# Mutating a minibinder against an archaeal ACT domain-containing protein

The target was an ACT domain-containing protein from Euryarchaeota: MRTYDLIKIKNKGIIELPEDIALELGIVEGAYLLAEIDEKDKELSFERIALPGKDLVEINAVLEDKPGVLAKIASEFGKQNINILFNESDELEYGNLAALVVIVDISKSKISLEELEKHLKSMEFVKELEVKKID

The starting design was a 68-residue minibinder: ERERERERVVYVELEVRGKTFSVRITQKGERKRFRVLVNDDNDDDVDDDTYLILNLLIAALMTLLFGF

Predicted structure:
Amino acid sequence: MRTYDLIKIKNKGIIELPEDIALELGIVEGAYLLAEIDEKDKELSFERIALPGKDLVEINAVLEDKPGVLAKIASEFGKQNINILFNESDELEYGNLAALVVIVDISKSKISLEELEKHLKSMEFVKELEVKKID
Amino acid sequence: ERERERERVVYVELEVRGKTFSVRITQKGERKRFRVLVNDDNDDDVDDDTYLILNLLIAALMTLLFGF
């Protein structure tokens, strides 16, 4: 397969991949791409993070910045058969609060998204939590 | 303009209950700013405990490598 291709944008915000590239990379209907944006270098990169049939949800949280908090949250997802495909953490307040973004696959979840949200919000170290579905 | 940001990238391949997961961990700037991407190209369904074990391994790795 070729290692480059010239793509002309025909419609605003739409990138049309040649069929052979899309098939080789598994970028097919129902798959999910993670877009990583580097505004400084004017770069946009995509990675396929999920095959078709997955059900991805983004969860944004503000957590206490204490040892073991990430492991506790990761454990709760794992207990419910929820895979974490992406996470990003950042310190909000020195030694106090951290921001966490996770993208999880709930297609095999033992509980509903509503039950998951309620459970996570009930955890003492979770100060804020927002769930976003990808439509 | 803003300060130039450095990145450290670690690639890890984890095998959990016979399934392989490719993990990319990026540390941006100083410590405490991390991005973790997990690529799951397995064709089959995984066992129930697979995600629990995987998630805990990644959390442990983050703690060991970056002090999170």

The site combined a target strand, running from Asn83 to Glu91, with a neighbouring helix bearing Leu70, Ala71, Ala74, Ser75 and Gly78. Nearby, target Glu36, Glu47 and Arg48 offered charged partners. The binder's third strand paired with the target strand through backbone hydrogen bonds, while its helix lay against the target helix.

Every structure and effect described here was computed rather than measured, each outcome reflecting how a structure prediction model rated the interface. Each step was made on, and compared with, the working design, meaning the best design found up to that point.

## Step 1: Val36Gln

Val36Gln, in the binder's third strand, strengthened the modelled interaction and was kept. Valine had paired with the backbone of target Asn87. Glutamine paired with target Leu85 instead, and hydrogen-bonded to target Asn83 and the Ile84 backbone. The pose shifted accordingly, with binder Lys32 moving from target Glu91 to Ser89. The amide, which can both donate and accept hydrogen bonds, probably anchored this new alignment of the strands.

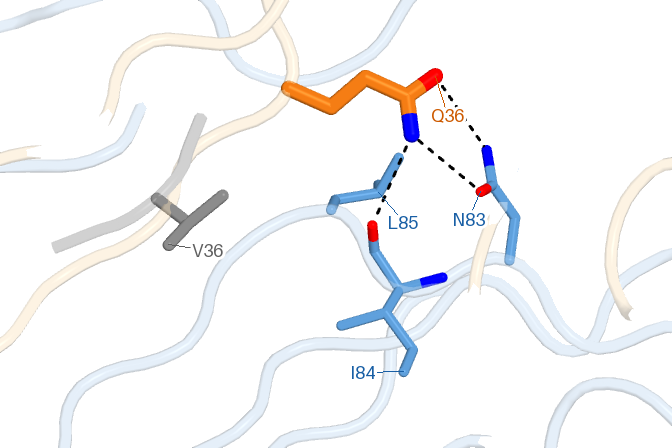
Val36Gln beside target Asn83, Ile84 and Leu85, with the old binder laid onto the new pose, the old side chain gray, the new one orange and target residues blue. Here and below, any dashes link polar atoms that lie close in one sampled model; the discussion ignores those that don't recur across predictions.

## Step 2: Arg31Asn and Tyr51Thr

With Arg31Asn in the third strand and Tyr51Thr in the helix, the modelled interaction became far weaker, and both were discarded. The arginine had rested against target Glu88, and the tyrosine against target Asn81, Ile82 and Asn83. Shorter side chains may have fallen short of these partners, but the mutant could not be placed reliably, and neither mutation could be singled out.

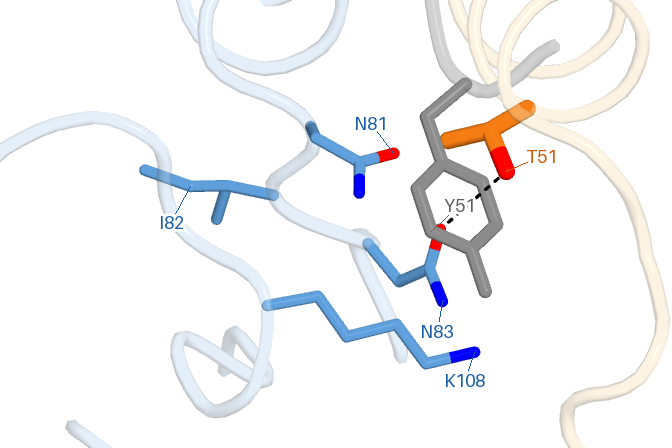
Tyr51Thr with target Asn81, Ile82, Asn83 and Lys108.

## Step 3: Glu30Gly and Phe34Trp

Glu30Gly in a loop and Phe34Trp in the third strand gave a stronger modelled interaction and entered the working design. The glutamate had sat close to the like charge of target Glu91, whereas glycine only grazed that region. Tryptophan retained phenylalanine's packing against target Ile84 and Asn87 and its backbone bond to the latter, though not its contact with target Phe86. Relief of charge repulsion was a plausible cause, but the mutations were not separated.

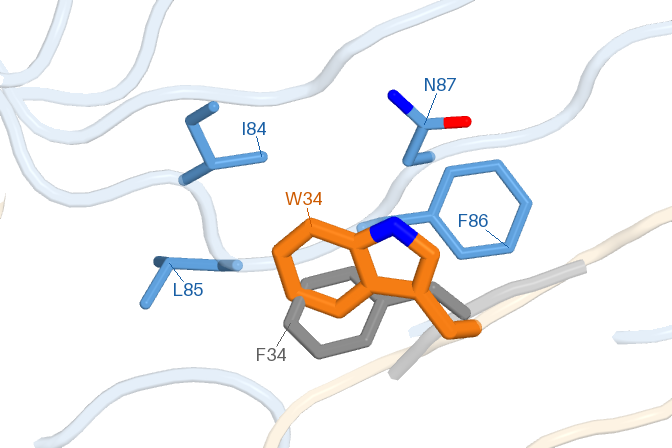
Phe34Trp along the target strand from Ile84 to Asn87.

## Step 4: Trp34Phe and Asn55Tyr

Combining the reversion Trp34Phe with Asn55Tyr in the helix weakened the modelled interaction, so neither was retained. Phenylalanine made the same contacts as tryptophan. Tyrosine found hydrogen bonds along target Ile82 to Ile84 but gave up asparagine's bond to the backbone of target Ala74. Binder Ala59 also left target Ala71, although binder Asp48 gained a salt bridge to target Lys110. The bulky ring may have disturbed the fit between the helices despite its added contacts.

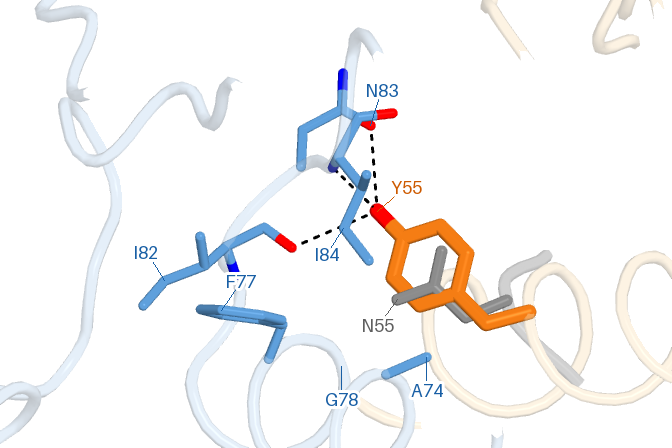
Asn55Tyr among target Ala74, Gly78, Ile82, Asn83 and Ile84.

## Step 5: Arg24Leu

Arg24Leu, in the second strand, left the modelled interaction about the same and was not adopted. Arginine's salt bridge to target Glu47 disappeared, and leucine found no lasting partner. Binder Arg35 lost its bond to the backbone of target Arg48, while binder Phe68 settled against target Leu70. The bridge from position 24 appeared dispensable.

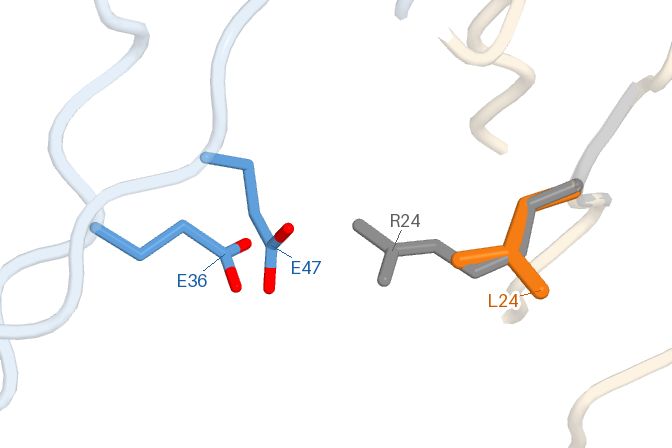
Arg24Leu near target Glu36 and Glu47.

## Step 6: Ile25Met and Leu56Glu

The modelled interaction grew stronger with Ile25Met in the second strand and Leu56Glu in the helix, and both were carried forward. Neither residue at position 25 engaged the target consistently. At position 56, leucine had only brushed target Ser75, whereas glutamate packed against it and formed a hydrogen bond. Binder Asn55 also gained a bond to the backbone of target Ile82, and binder Phe68 met target Leu70. A carboxylate suits a serine hydroxyl, although an indirect contribution from methionine could not be excluded.

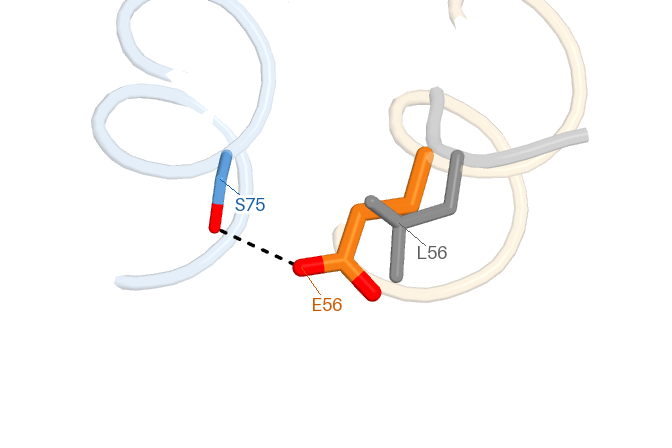
Leu56Glu beside target Ser75.

## Step 7: Gln36Val

The reversion Gln36Val made the modelled interaction far weaker, and glutamine stayed. Valine preserved the backbone pairing with target Leu85 but could not supply the side-chain hydrogen bonds to target Asn83 and Ile84. A new contact between binder Trp34 and target Leu70 did not compensate. This single mutation suggested that the glutamine amide mattered beyond strand pairing alone.

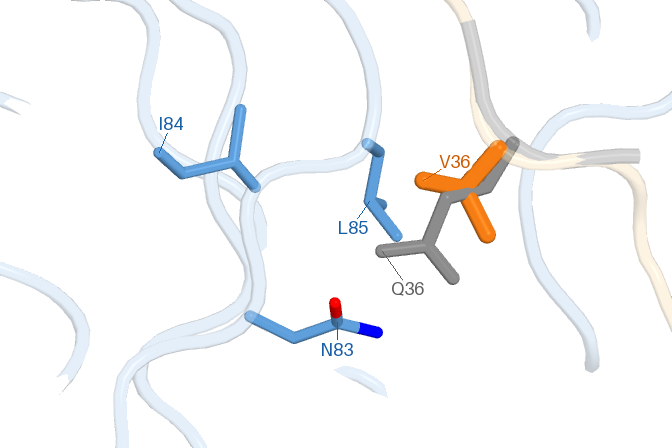
Gln36Val with target Asn83, Ile84 and Leu85.

## Step 8: Arg33Lys and Leu52Asn

Arg33Lys in the third strand and Leu52Asn in the helix produced a weaker modelled interaction and were dropped. Arginine had formed salt bridges with target Glu36 and Glu88, but lysine bridged only to the former. Leucine had covered target Ser75 and Gly78, but asparagine reached only the glycine. Binder Arg31 also lost its backbone bond to target Asp90. Either the smaller charged group or the reduced helix packing could have been responsible.

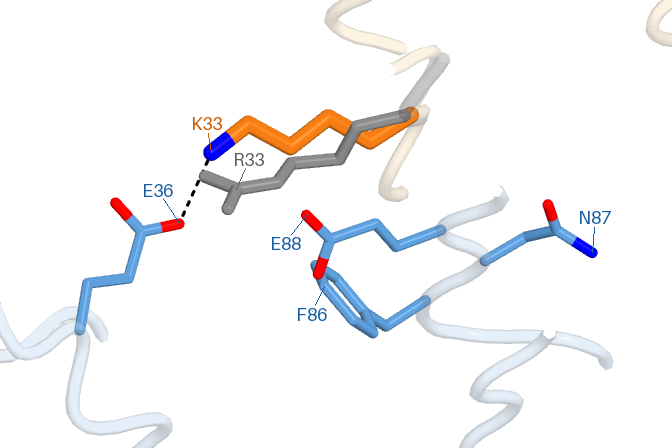
Arg33Lys with target Glu36, Phe86, Asn87 and Glu88.

## Step 9: Asp40Asn and Asn55Asp

A far weaker modelled interaction followed Asp40Asn in a loop and Asn55Asp in the helix, and the pair was rejected. Neutralising position 40 removed its salt bridge to target Arg48. Aspartate at position 55 still lay against target Ala74 and Ile84, but the bonds to the backbones of target Ala74 and Ile82 were gone. Unlike asparagine, a charged aspartate side chain cannot donate a hydrogen bond to a carbonyl. The losses at both positions may have contributed.

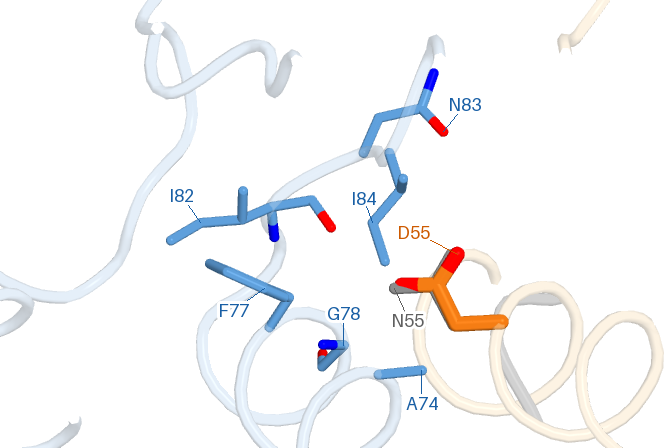
Asn55Asp among target Ala74, Gly78, Ile82 and Ile84.

## Step 10: Trp34Met

Trp34Met made no appreciable difference to the modelled interaction, so tryptophan remained. Methionine preserved the contacts with target Ile84 and Asn87 and added target Phe86. Elsewhere, gains such as binder Ala59 and Met62 reaching target Leu70 accompanied losses at target Glu88 and Asp90. A flexible hydrophobic side chain apparently served this strand position as well as an aromatic one.

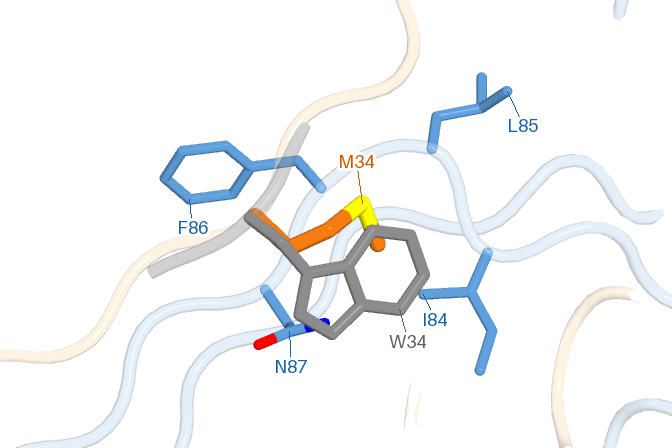
Trp34Met alongside target Ile84, Leu85, Phe86 and Asn87.

## Step 11: Gln36Phe

Gln36Phe greatly weakened the modelled interaction and was discarded. Glutamine had hydrogen-bonded to target Asn83 and the Ile84 backbone, which a phenyl ring cannot do. The predicted pose was too uncertain to reveal new contacts, but the outcome agreed with that of valine in suggesting a need for polar bonding here.

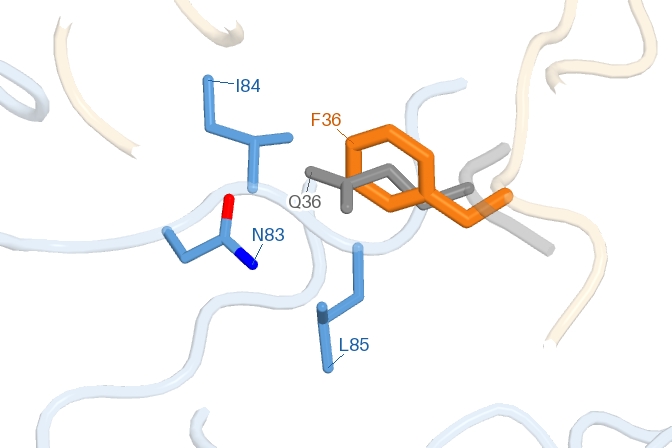
Gln36Phe with target Asn83, Ile84 and Leu85.

## Step 12: Trp34Phe and Asn42Asp

After Trp34Phe and the loop mutation Asn42Asp, the modelled interaction was essentially unchanged, and neither was kept. Phenylalanine again reproduced tryptophan's contacts. Position 42 stayed peripheral, with asparagine skimming target Leu51 and aspartate also approaching target Lys54. This tolerance of phenylalanine pointed to Asn55Tyr as the likelier cause of the loss in step 4, and to Glu30Gly for the gain in step 3.

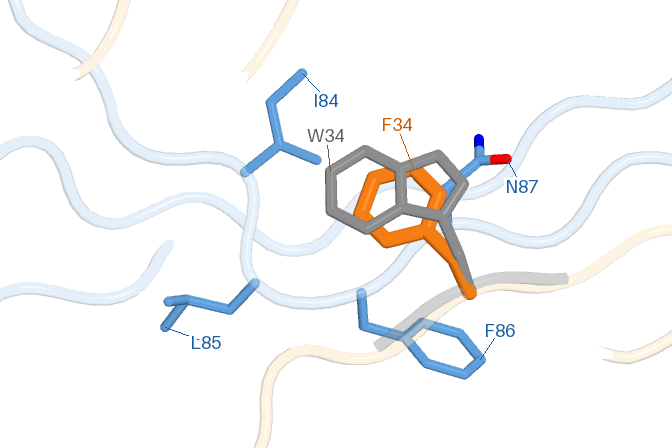
Trp34Phe along the target strand from Ile84 to Asn87.

## Step 13: Phe68Tyr

Phe68Tyr, at the binder's C-terminus, made the modelled interaction stronger and joined the working design. The ring stayed against target Leu70, and tyrosine added a hydrogen bond to target Asn87. Its hydroxyl probably suited this boundary between nonpolar and polar surface, enough to outweigh the loss of binder Asn55's bond to the target Ile82 backbone.

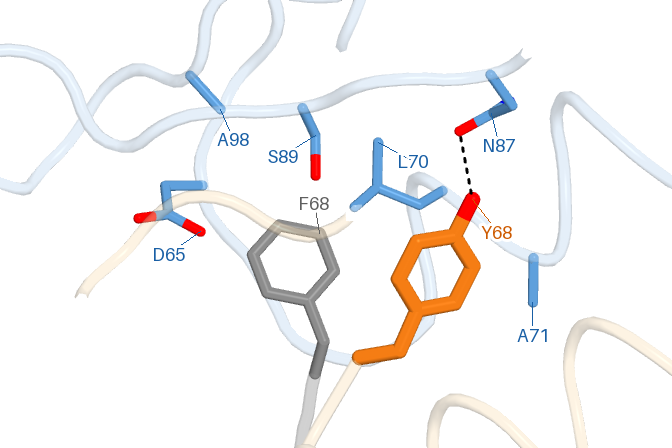
Phe68Tyr with target Leu70, Ala71, Asn87 and Ser89.

## Step 14: Gly30Trp and Trp34Leu

Gly30Trp in the loop and Trp34Leu in the third strand left the modelled interaction far weaker and were rejected. Where glycine had made only glancing contact, tryptophan packed against target Leu70, Ala74 and Asn87 and took over the backbone pairing formerly held by position 34. Leucine had no stable contact in this shifted pose, and binder Lys32 parted from target Ser89. Relocating the large hydrophobic side chain may have drawn the strand into a poorer alignment, which new salt bridges elsewhere did not offset.

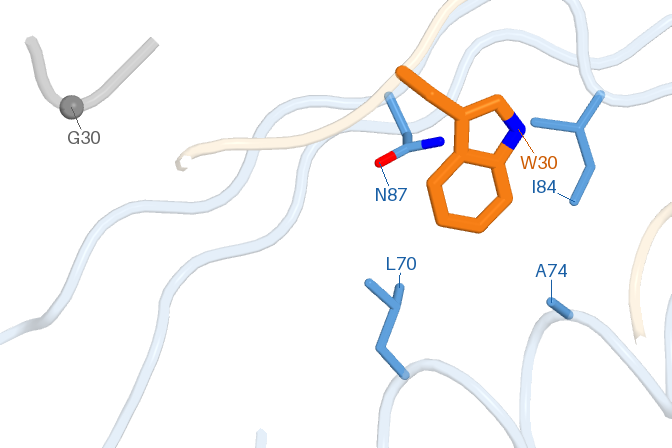
Gly30Trp with target Leu70, Ala74, Ile84 and Asn87, the old binder superimposed on the new pose.

## Step 15: Thr20Ile

The modelled interaction held level with Thr20Ile, in the second strand, and the mutation was set aside. Neither threonine nor isoleucine maintained contact with the target, so the added hydrophobicity presumably had nothing to act on at the interface.

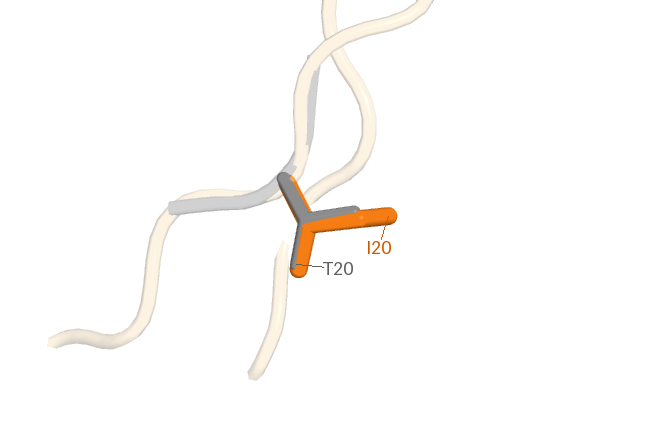
Thr20Ile, with no target residue near enough to draw.

## Step 16: Lys32Asn and Asn55Met

Together, Lys32Asn in the third strand and Asn55Met in the helix weakened the modelled interaction sharply, and neither was retained. Position 32 kept its backbone pairing with target Ser89. Methionine packed against target Ala74 and Ile84 but lacked asparagine's bond to the Ala74 backbone, and other binder residues lost contacts with target Ser75, Glu88 and Asp90. Every replacement of binder Asn55 had lost that bond and fared worse, suggesting that it mattered, although each came with a second mutation.

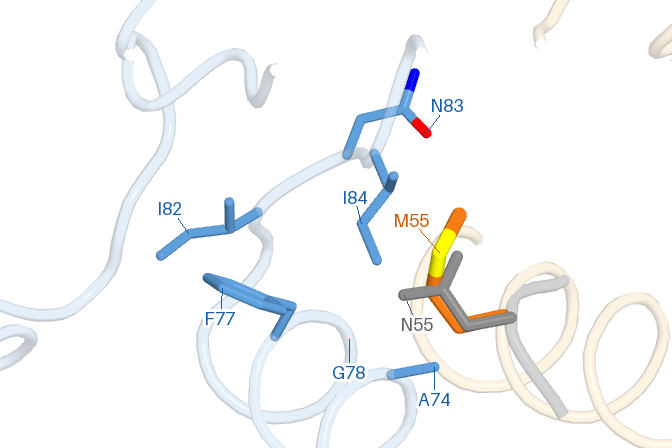
Asn55Met among target Ala74, Phe77, Gly78 and Ile84.

## Step 17: Ala60Ser and Thr63Ser

The helix mutations Ala60Ser and Thr63Ser had no clear effect on the modelled interaction and were not carried forward. Neither position had a persistent target partner before or after, which probably explained why these modest changes were tolerated.

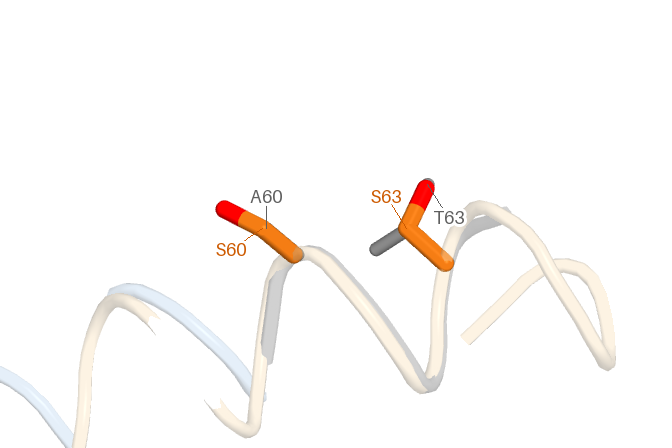
Ala60Ser and Thr63Ser, with no target residue close enough to show.

## Step 18: Arg2His

Arg2His, near the binder's N-terminus, left the modelled interaction much as it was, and arginine remained. Although it had touched target Lys40 in the starting design, this arginine had no regular contact in the working design, and histidine established none.

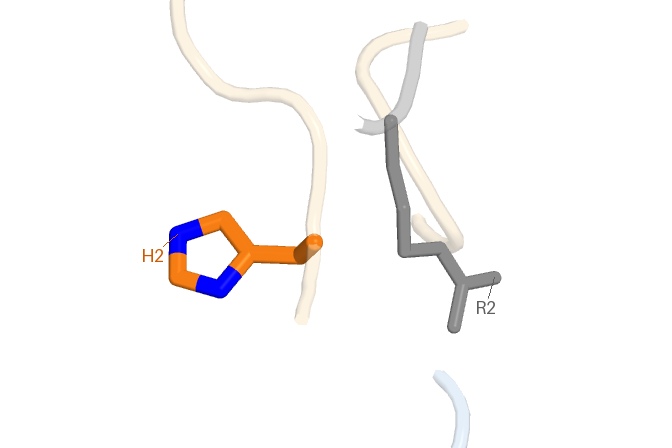
Arg2His, with the old binder laid onto the new pose and no target residue within drawing range.

## Step 19: Arg2His and Ser22Pro

Pairing Arg2His with Ser22Pro, in the second strand, brought no real change in the modelled interaction, so the working design stood. Neither position engaged the target steadily in either form. Proline often disrupts strands because it lacks a backbone NH, and this outcome did not establish that the binder's fold would be equally stable.

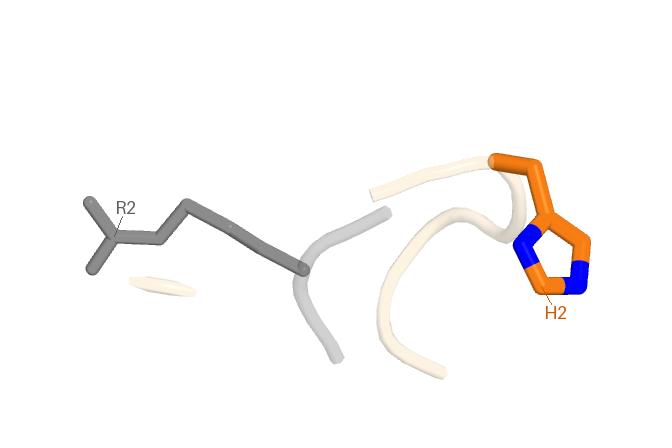
Arg2His after superimposing the old binder on the new pose, with no target residue near enough to appear.

## The resulting design

The best design overall came from step 13: ERERERERVVYVELEVRGKTFSVRMTQKGGRKRWRQLVNDDNDDDVDDDTYLILNELIAALMTLLFGY

It carried Ile25Met, Glu30Gly, Phe34Trp, Val36Gln, Leu56Glu and Phe68Tyr. Its modelled interaction was far stronger than that of the starting design, and its interface was predicted with confidence.

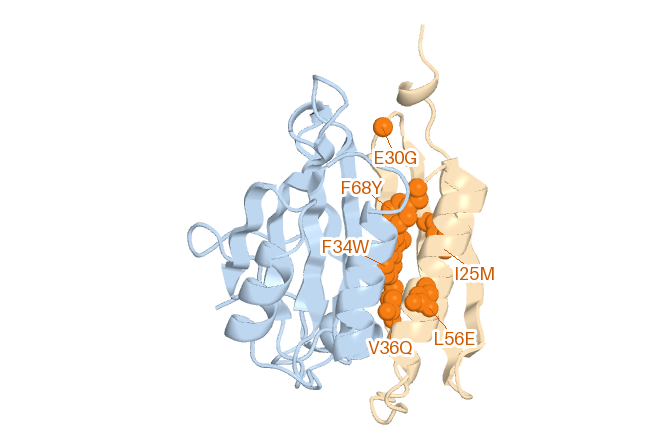
The final complex, with the target pale blue, the binder pale orange and side chains that differ from the start as orange spheres.

## What the predictions favored

The predictions favored a binder strand whose positions 32, 34 and 36 paired with target Ser89, Asn87 and Leu85. The clearest side-chain preference was for glutamine at 36, bonding to target Asn83 and the Ile84 backbone. Position 34 accepted a sizeable hydrophobic residue, whether tryptophan, phenylalanine or methionine, while tyrosine at 68 linked target Leu70 and Asn87.

Paired mutations gave less certain support for the rest. In the binder helix, they favored aromatic Tyr51, hydrophobic Leu52, an Asn55 amide directed at the target Ala74 backbone, and Glu56 beside target Ser75. They also favored complementary charges, with binder Arg33 spanning target Glu36 and Glu88, and binder Asp40 meeting target Arg48.

The predictions argued against nonpolar residues at binder position 36 and, more tentatively, against replacing Asn55, shortening Arg31 and Tyr51 together, or placing an acidic or bulky residue at position 30. Mutations confined to positions away from the interface offered little. Overall, the favored binder combined strand pairing and hydrophobic packing with polar side chains placed to hydrogen-bond to the target.